Side-chain replacements in a nanobody against a Chloroflexota peptidase C39 domain-containing protein

The nanobody covers a surface of the target, a peptidase C39 domain-containing protein from Chloroflexota, formed by a largely hydrophobic loop and the adjoining helices and strands. All structures and binding effects described here are computed, and experiments would be needed to confirm them.

Target sequence: MKLSVTHFRQQQPYTCLVTCVRMILAYAGQDHTEDELSNAFNTIPMWGTQPEAVISGLETLGYHGLWFENAGLERLFDLLNHGWPVIVFLRAADLPHGHTGIHAIVIIGIEGNDILYLDPTVEKELHLDIPLFLVAWANLGNQGMVAWI

Starting nanobody: QVQLQESGGGLVQTGGSLRLSCKASGRFFSLSDMAWSRQAPGKQREFVASISRSGDITYYSGSVKGRFTVSRDNAKETVYLQMNDLKPEDSAVYYCAANFREDDDPGGFGKIYWGRGTQVTVSS

Backbone model:
């Protein structure tokens, strides 16, 4: 199963989380620019964006968000089945094309033995083997985020 | 633990200058990148300027670039914001922030500490 999420590419090296939220909001029918969301979420150049600031910024914009940790594949599957793209946090080095640092991606589906996701640093849909994804996700405490109207 | 105290705010006329200071207590100042943000009534808090812990790397928002200068004096445990050519739209509460990150904690988001803020009011 796969959700039809429009892909956006991050405009700054530190805006991966902002761009993930932009994709989720666009999926919910709400268009924002990266600059608007960076301001709402108190993004600081090179520091990036704190998950707590995203939750607070969403509430100020009139939306809702949930930041969670210690989740499993079953929760991810349940959220996707209810039509919720899920932001997850990984070390970039744990992805096939990753470098260093903390990175955010948007999970859009599960098909066969693959996690389907959008990465703000590239322009195409990507796939990752479920066991490899679960290891990468666990390295940062199985954290995720969802947002809705 | 980092505790941040801003000072130097006040009332100034358009075209004037102010210098804000932010003093951090404790040994964490040298391990922190520092930033200034501001919030006008009814608006979201917005980034103004930042400076790396070494002092070598600075960033500015487009609205203040060329008018504001961020600097730091690590011996005095203080970061400064020199604000020149002030405009009414610069009126806000200015907040100092510290991004403290120990070199041996690469897996976390770091910890950001905020000051209480200092009011800057620019009269027409």
């Amino acid at each position: 199963m796969k959700l039809s999420v429009t892909h956006f590419r991050q405009q700054q090296p530190y805006t991966c989380l902002v761009t993930c939220v932009r994709m989720i909001l666009a999926y919910a029918g709400q268009d924002h620019t990266e600059d608007e969301l960076s301001n709402a979420f108190n993004t600081i150049p090179m520091w990036g964006t704190q998950p707590e600031a995203v939750i607070s910024g969403l509430e100020t914009l009139g939306y809702h968000g949930l930041w969670f940790e210690n989740a499993g594949l079953e929760r991810l599957f349940d959220l996707l089945n209810h039509g919720w793209p899920v932001i997850v946090f990984l070390r970039a080095a744990d992805l096939p094309h990753g470098h260093t640092g903390i990175h955010a991606i948007v999970i859009i589906g599960i098909e066969g033995n693959d996690i389907l996701y959008l990465d703000p640093t590239v322009e195409k849909e990507l796939h990752l083997d479920i066991p490899l994804f679960l290891v990468a996700w666990a390295n940062l405490g199985n954290q995720g985020m969802v947002a809705w109207i | 633990q980092v505790q941040l105290q801003e000072s130097g705010g006040g009332l100034v006329q358009t075209g004037g200058s102010l210098r804000l200071s932010c003093k951090a207590s404790g040994r964490f100042f040298s391990l922190s990148d520092m930033a200034w943000s501001r919030q006008a009534p009814g608006k979201q808090r917005e980034f103004v300027a930042s400076i790396s812990r070494s002092g070598d790397i600075t960033y500015y928002s487009g609205s203040v670039k060329g008018r504001f200068t961020v600097s730091r004096d690590n011996a005095k445990e203080t970061v400064y914001l020199q604000m020149n050519d002030l405009k009414p739209e610069d009126s806000a509460v200015y907040y100092c922030a510290a991004n403290f990150r120990e070199d041996d904690d690469p897996g976390g988001f770091g910890k950001i500490y905020w000051g209480r803020g200092t009011q800057v009011t620019v009269s027409s």

Numbering is sequential along each chain and follows no antibody scheme. The target loop presents Ile44, Pro45, Met46, Trp47 and Gln50 to the binder's CDRs and framework. Each candidate is compared with the parent sequence, the best design up to that point.

(1) N99G/I112P alters binder CDR3, where Asn99 contacts target Trp47 and Ile112 contacts target Trp47 and Gln50. The candidate comes out behind in the prediction and is dropped. No reliable binding mode emerges, possibly because flexible glycine and restrictive proline disturb the loop.

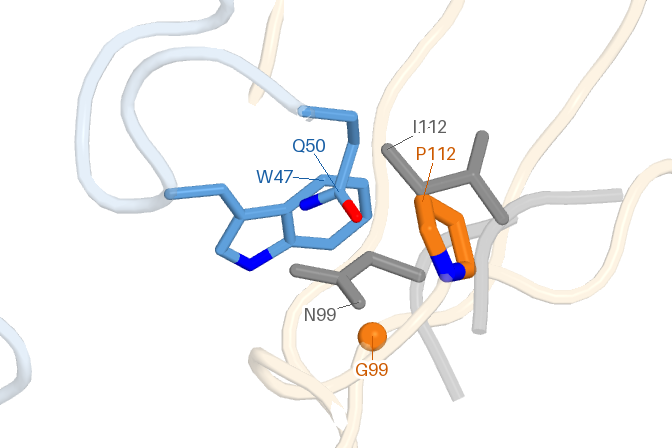
N99G/I112P near target Trp47 and Gln50, with old side chains in gray, new ones in orange and target residues in blue. Each close-up shows one of several predicted models, with close polar atoms joined by dashes; the description keeps to bonds found in a majority of the models.

(2) N99M alone replaces the binder asparagine lying against target Trp47. Predicted binding is essentially unchanged, and the parent sequence stays. Met99 reaches target Ile44 as well as Trp47, but binder Ala35 and Ala97 lose contact with Trp47, which may cancel the gain.

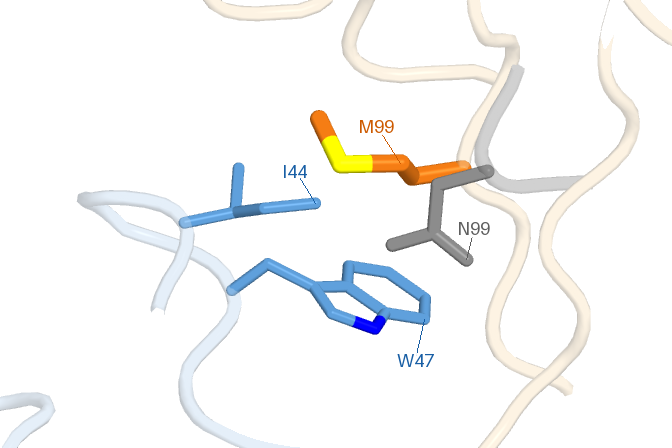
N99M beside target Ile44 and Trp47.

(3) I112F replaces the binder isoleucine touching target Trp47 and Gln50. It is predicted to strengthen binding and is carried forward. Phe112 keeps those contacts and adds target Ile44, suggesting that the ring covers this hydrophobic patch more fully. Binder Ser37 and the Phe47 backbone gain hydrogen bonds to target Asn42, while the Phe109 backbone loses its bond to target Gln50.

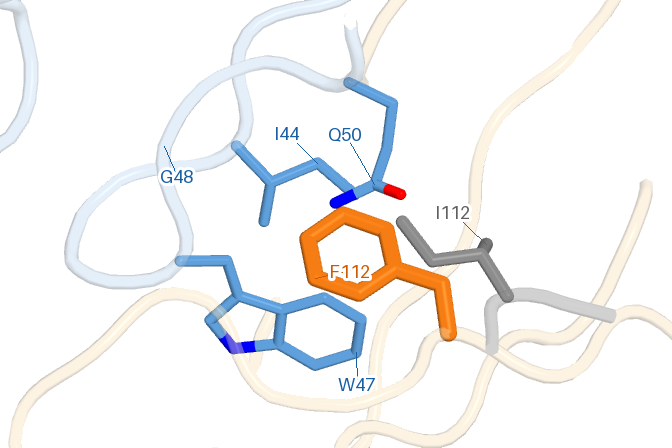
I112F with target Ile44, Trp47, Gly48 and Gln50.

(4) N99H/G110A changes binder Asn99, against target Trp47, and Gly110, which grazes target Gln50. The candidate outperforms the parent sequence in silico and succeeds it. His99 remains on Trp47, and the Ala110 backbone hydrogen-bonds to Gln50. Alanine may steady the loop and histidine may suit the indole ring, but their contributions are not separated.

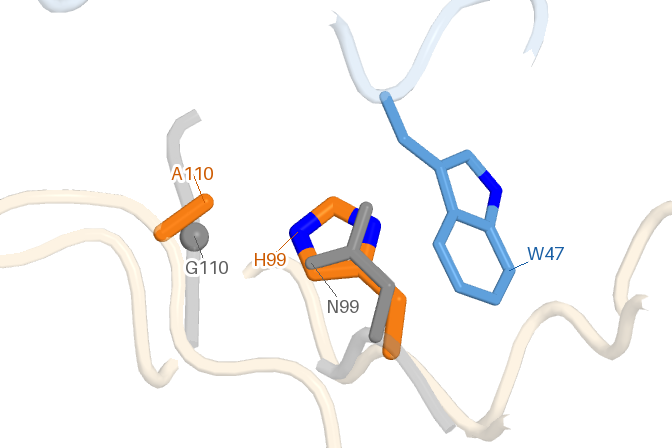
N99H/G110A near target Trp47.

(5) In H99P/F112A, both replaced binder residues touch target Trp47, and Phe112 also meets target Ile44 and Gln50. The pair is predicted to weaken binding greatly and is discarded. The complex cannot be modelled with confidence; lost aromatic surface and backbone strain from proline are plausible causes.

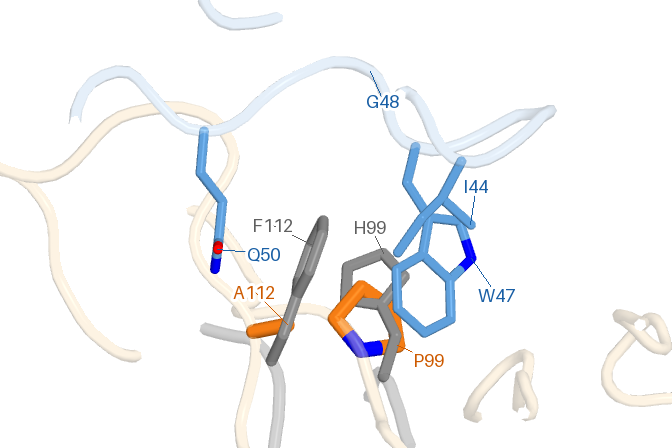
H99P/F112A with target Ile44, Trp47, Gly48 and Gln50.

(6) D33V/F109G replaces binder Asp33, a CDR1 neighbour of target Trp47, and Phe109, which sits among target Pro51, Trp67, Phe89, Ile102 and Gln143. The candidate falls far behind in the prediction and is rejected. Its placement is uncertain, but glycine would probably leave that mostly hydrophobic pocket empty. Val33 may also contribute.

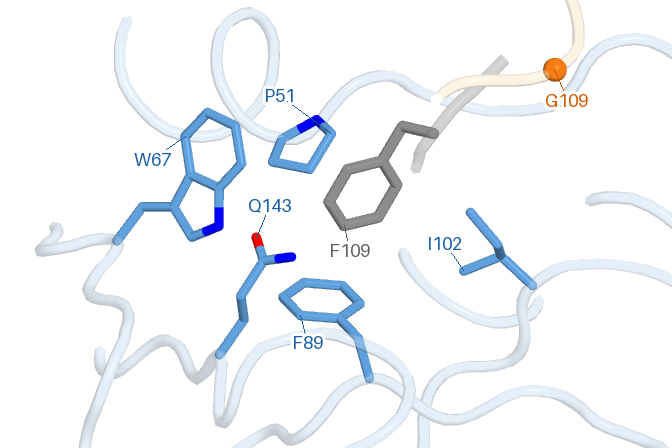
F109G, overlaid on the parent pose, among target Pro51, Trp67, Phe89, Ile102 and Gln143.

(7) A97L/F112N changes binder Ala97, touching target Trp47, and Phe112, spanning target Ile44, Trp47 and Gln50. It underperforms severely in silico, leaving the parent sequence in place. Both new residues touch Trp47, but binder Asn112 and Ala35 miss Ile44. Hydrogen bonds from binder Ser37 to target Asn42 and binder Gln44 to target Ala53 also disappear. A small polar amide probably covers this patch poorly.

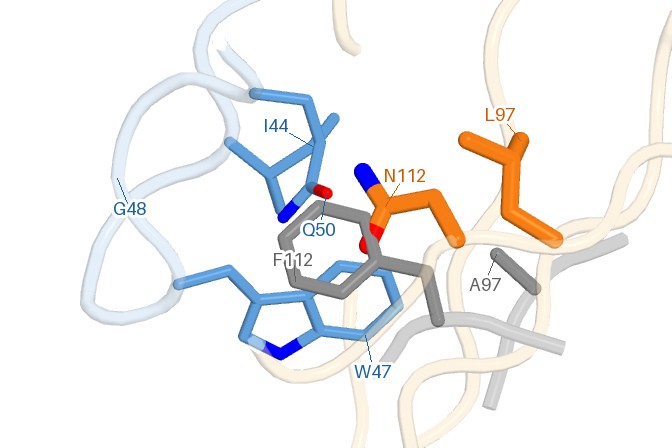
A97L/F112N with target Ile44, Trp47, Gly48 and Gln50.

(8) H99N/F112I restores the starting residues at binder His99, on target Trp47, and Phe112, on target Ile44, Trp47 and Gln50. Predicted binding weakens sharply, so the reversion is not kept. Ile112 falls short of Ile44, binder Phe109 loses target Trp67, and binder Ala110 no longer bonds to Gln50. Alanine alone thus seems insufficient to secure that bond.

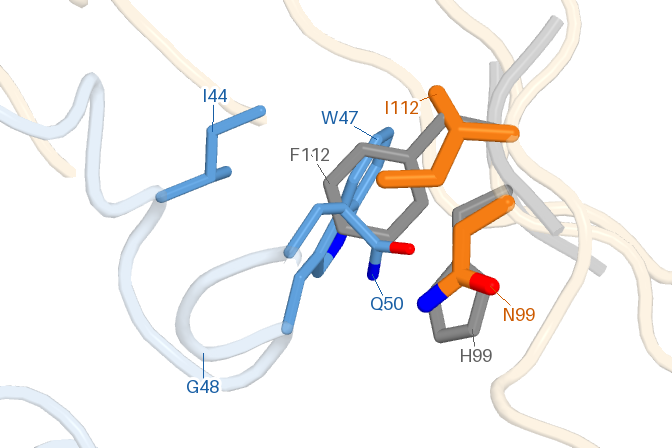
H99N/F112I beside target Ile44, Trp47, Gly48 and Gln50.

(9) G107S/F112N alters binder Gly107, which brushes target Asn139 and Leu140, together with Phe112 on the target's Ile44/Trp47 patch. The candidate comes out far behind in the prediction and is set aside. The Ser107 backbone bonds to target Gln143, but Asn112 misses Ile44, and binder Ser37 and Gln44 lose hydrogen bonds. The resemblance to candidate 7 points toward the shared F112N.

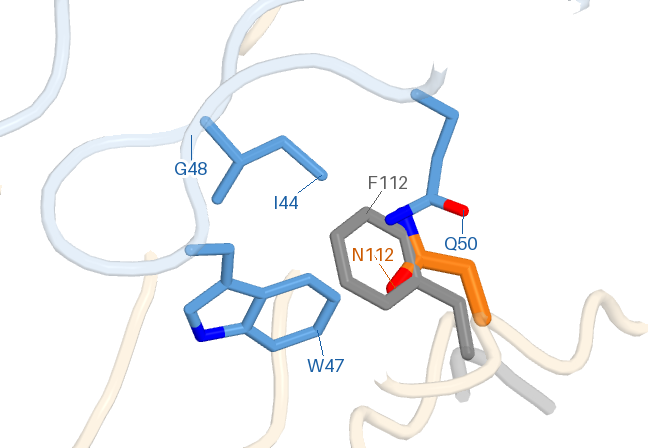
F112N with target Ile44, Trp47, Gly48 and Gln50.

(10) M34W/F112D replaces binder Met34, in marginal contact with target Trp47, and Phe112, against target Ile44, Trp47 and Gln50. Binding is predicted to be much weaker, and neither replacement is retained. Trp34 stays peripheral, Asp112 lacks the Ile44 contact, and the same framework bonds vanish. A charge beside this nonpolar surface is probably costly.

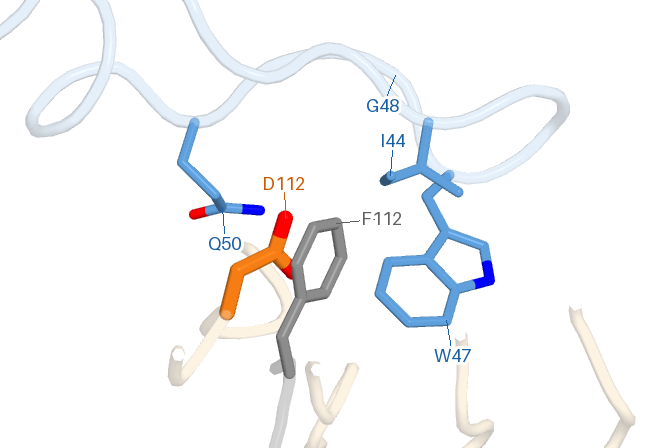
F112D with target Ile44, Trp47, Gly48 and Gln50.

(11) H99I/F109M changes binder His99, against target Trp47, and Phe109, in the pocket around target Phe89. It underperforms in silico and is dropped. Ile99 adds target Ile44, but Met109 retains only target Ile102. Binder Asp33 and Trp114 gain hydrogen bonds to target Trp47 and Gln50, respectively, while binder Ala110 loses its bond. Poorer pocket filling may outweigh the gains.

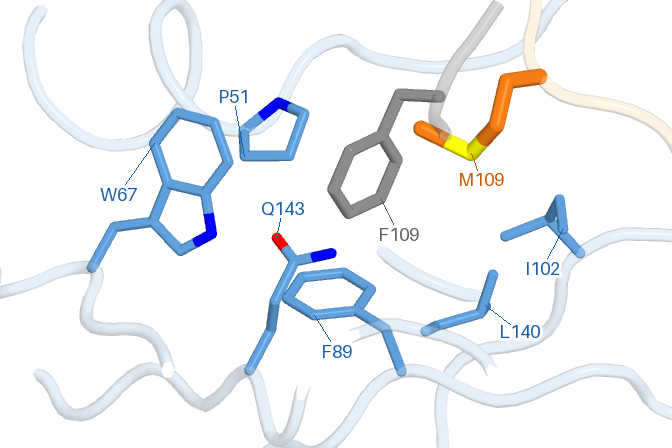
F109M among target Pro51, Trp67, Phe89, Ile102, Leu140 and Gln143.

(12) D105Y replaces a binder CDR3 aspartate with no persistent target contact. The prediction puts it behind the parent sequence, which stands. Tyr105 reaches target Ile102, but the bond from binder Ala110 to target Gln50 is lost, perhaps because the bulky ring shifts the loop.

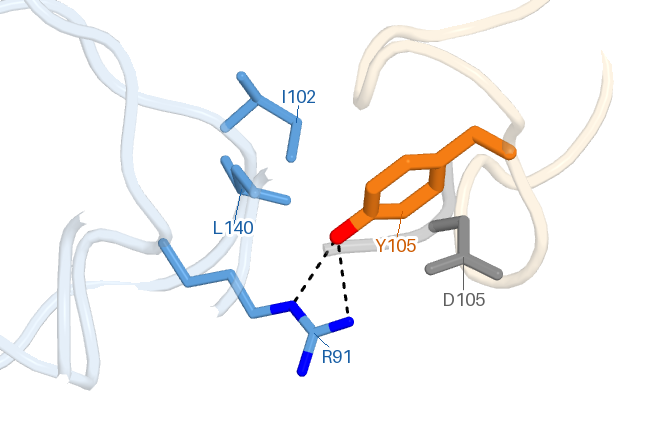
D105Y, with the parent binder overlaid on the new pose, near target Arg91, Ile102 and Leu140.

(13) Y59W/F109V alters binder Tyr59, a CDR2 residue on target Pro45 and Met46, and Phe109 in its pocket. The pair is predicted to weaken binding and is not adopted. Trp59 preserves the tyrosine's contacts, whereas Val109 touches only target Pro51 and Phe89, suggesting that valine is too small. Target Gln50 bonds to binder Trp114 instead of Ala110.

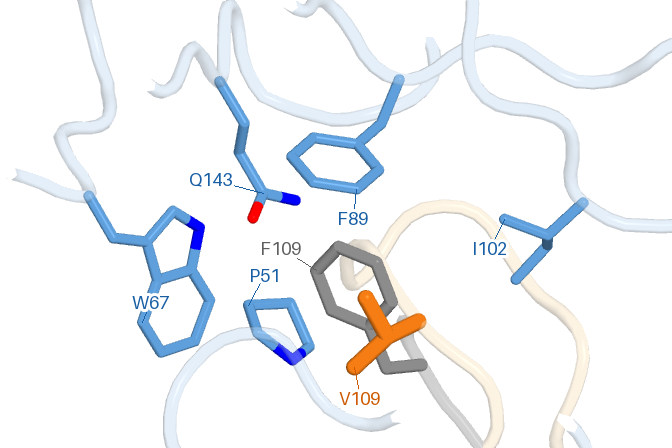
F109V among target Pro51, Trp67, Phe89, Ile102 and Gln143.

(14) Y59G alone replaces the binder tyrosine resting on target Pro45 and Met46. This candidate underperforms in silico and is discarded. Gly59 makes no lasting contact, and binder Ala110 again loses its bond to target Gln50. The ring probably helps seat the nanobody on the target loop.

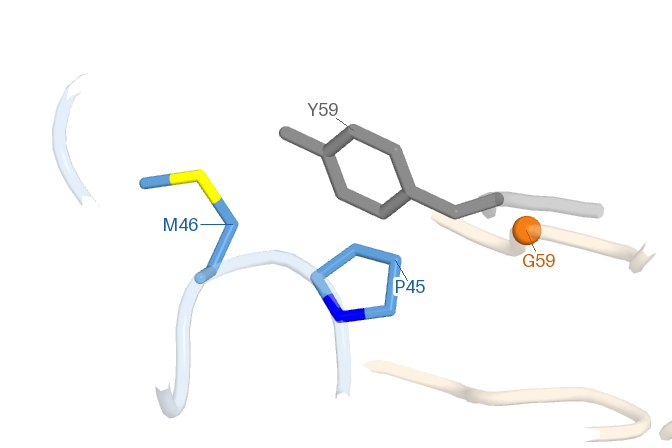
Y59G beside target Pro45 and Met46.

(15) P106D/G107S changes binder Pro106, which skims target Arg91 and Leu140, and Gly107, which skims target Asn139 and Leu140. The candidate comes out ahead in the prediction, and both replacements are kept. Asp106 lies against Arg91 and forms a backbone hydrogen bond to it, while Ser107 remains marginal. Charge complementarity and a freer backbone may help, although neither replacement is tested alone.

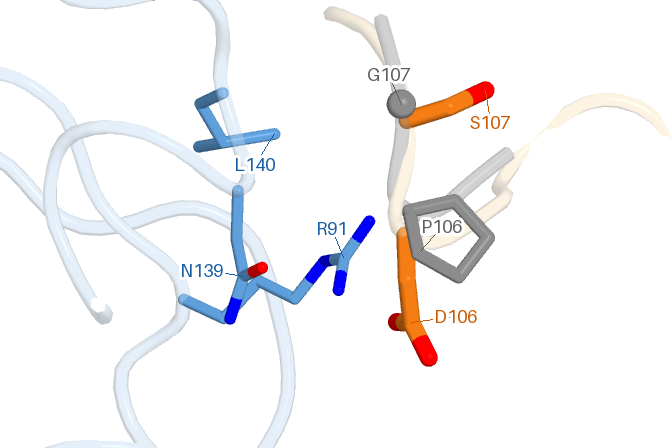
P106D/G107S near target Arg91, Asn139 and Leu140.

Candidate 15 is the best design overall. It carries N99H/P106D/G107S/G110A/I112F, has a confidently modelled interface, and far outperforms the starting nanobody in silico.

Final nanobody: QVQLQESGGGLVQTGGSLRLSCKASGRFFSLSDMAWSRQAPGKQREFVASISRSGDITYYSGSVKGRFTVSRDNAKETVYLQMNDLKPEDSAVYYCAAHFREDDDDSGFAKFYWGRGTQVTVSS

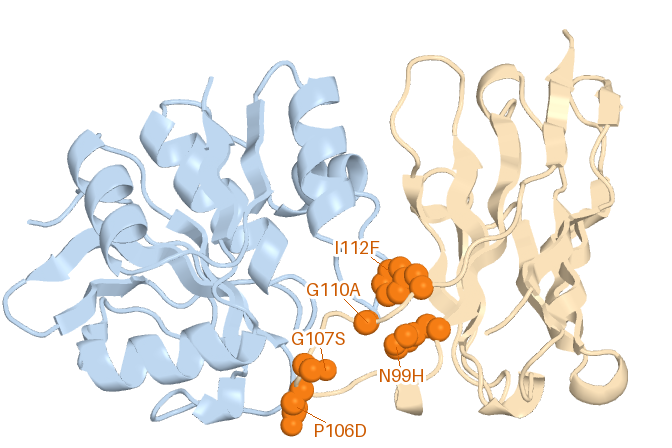
The final complex, with the target in pale blue, the binder in pale orange and side chains that differ from the start as orange spheres.

For this target, the predictions favor aromatic anchors on the binder: Phe112 across target Ile44 and Trp47, Phe109 in the pocket lined by target Pro51, Trp67, Phe89 and Ile102, and Tyr59 over target Pro45 and Met46. Around these, they favor binder His99 on target Trp47 together with Ala110, whose backbone bonds to target Gln50, and binder Asp106 with Ser107 beside target Arg91. They disfavor candidates with smaller or polar residues at binder position 112, nonaromatic residues at 109, or glycine or proline at 99, although most of this evidence comes from paired replacements. They also argue against removing the ring at 59, and against added bulk, as at 105, that gains a contact at the expense of an existing hydrogen bond.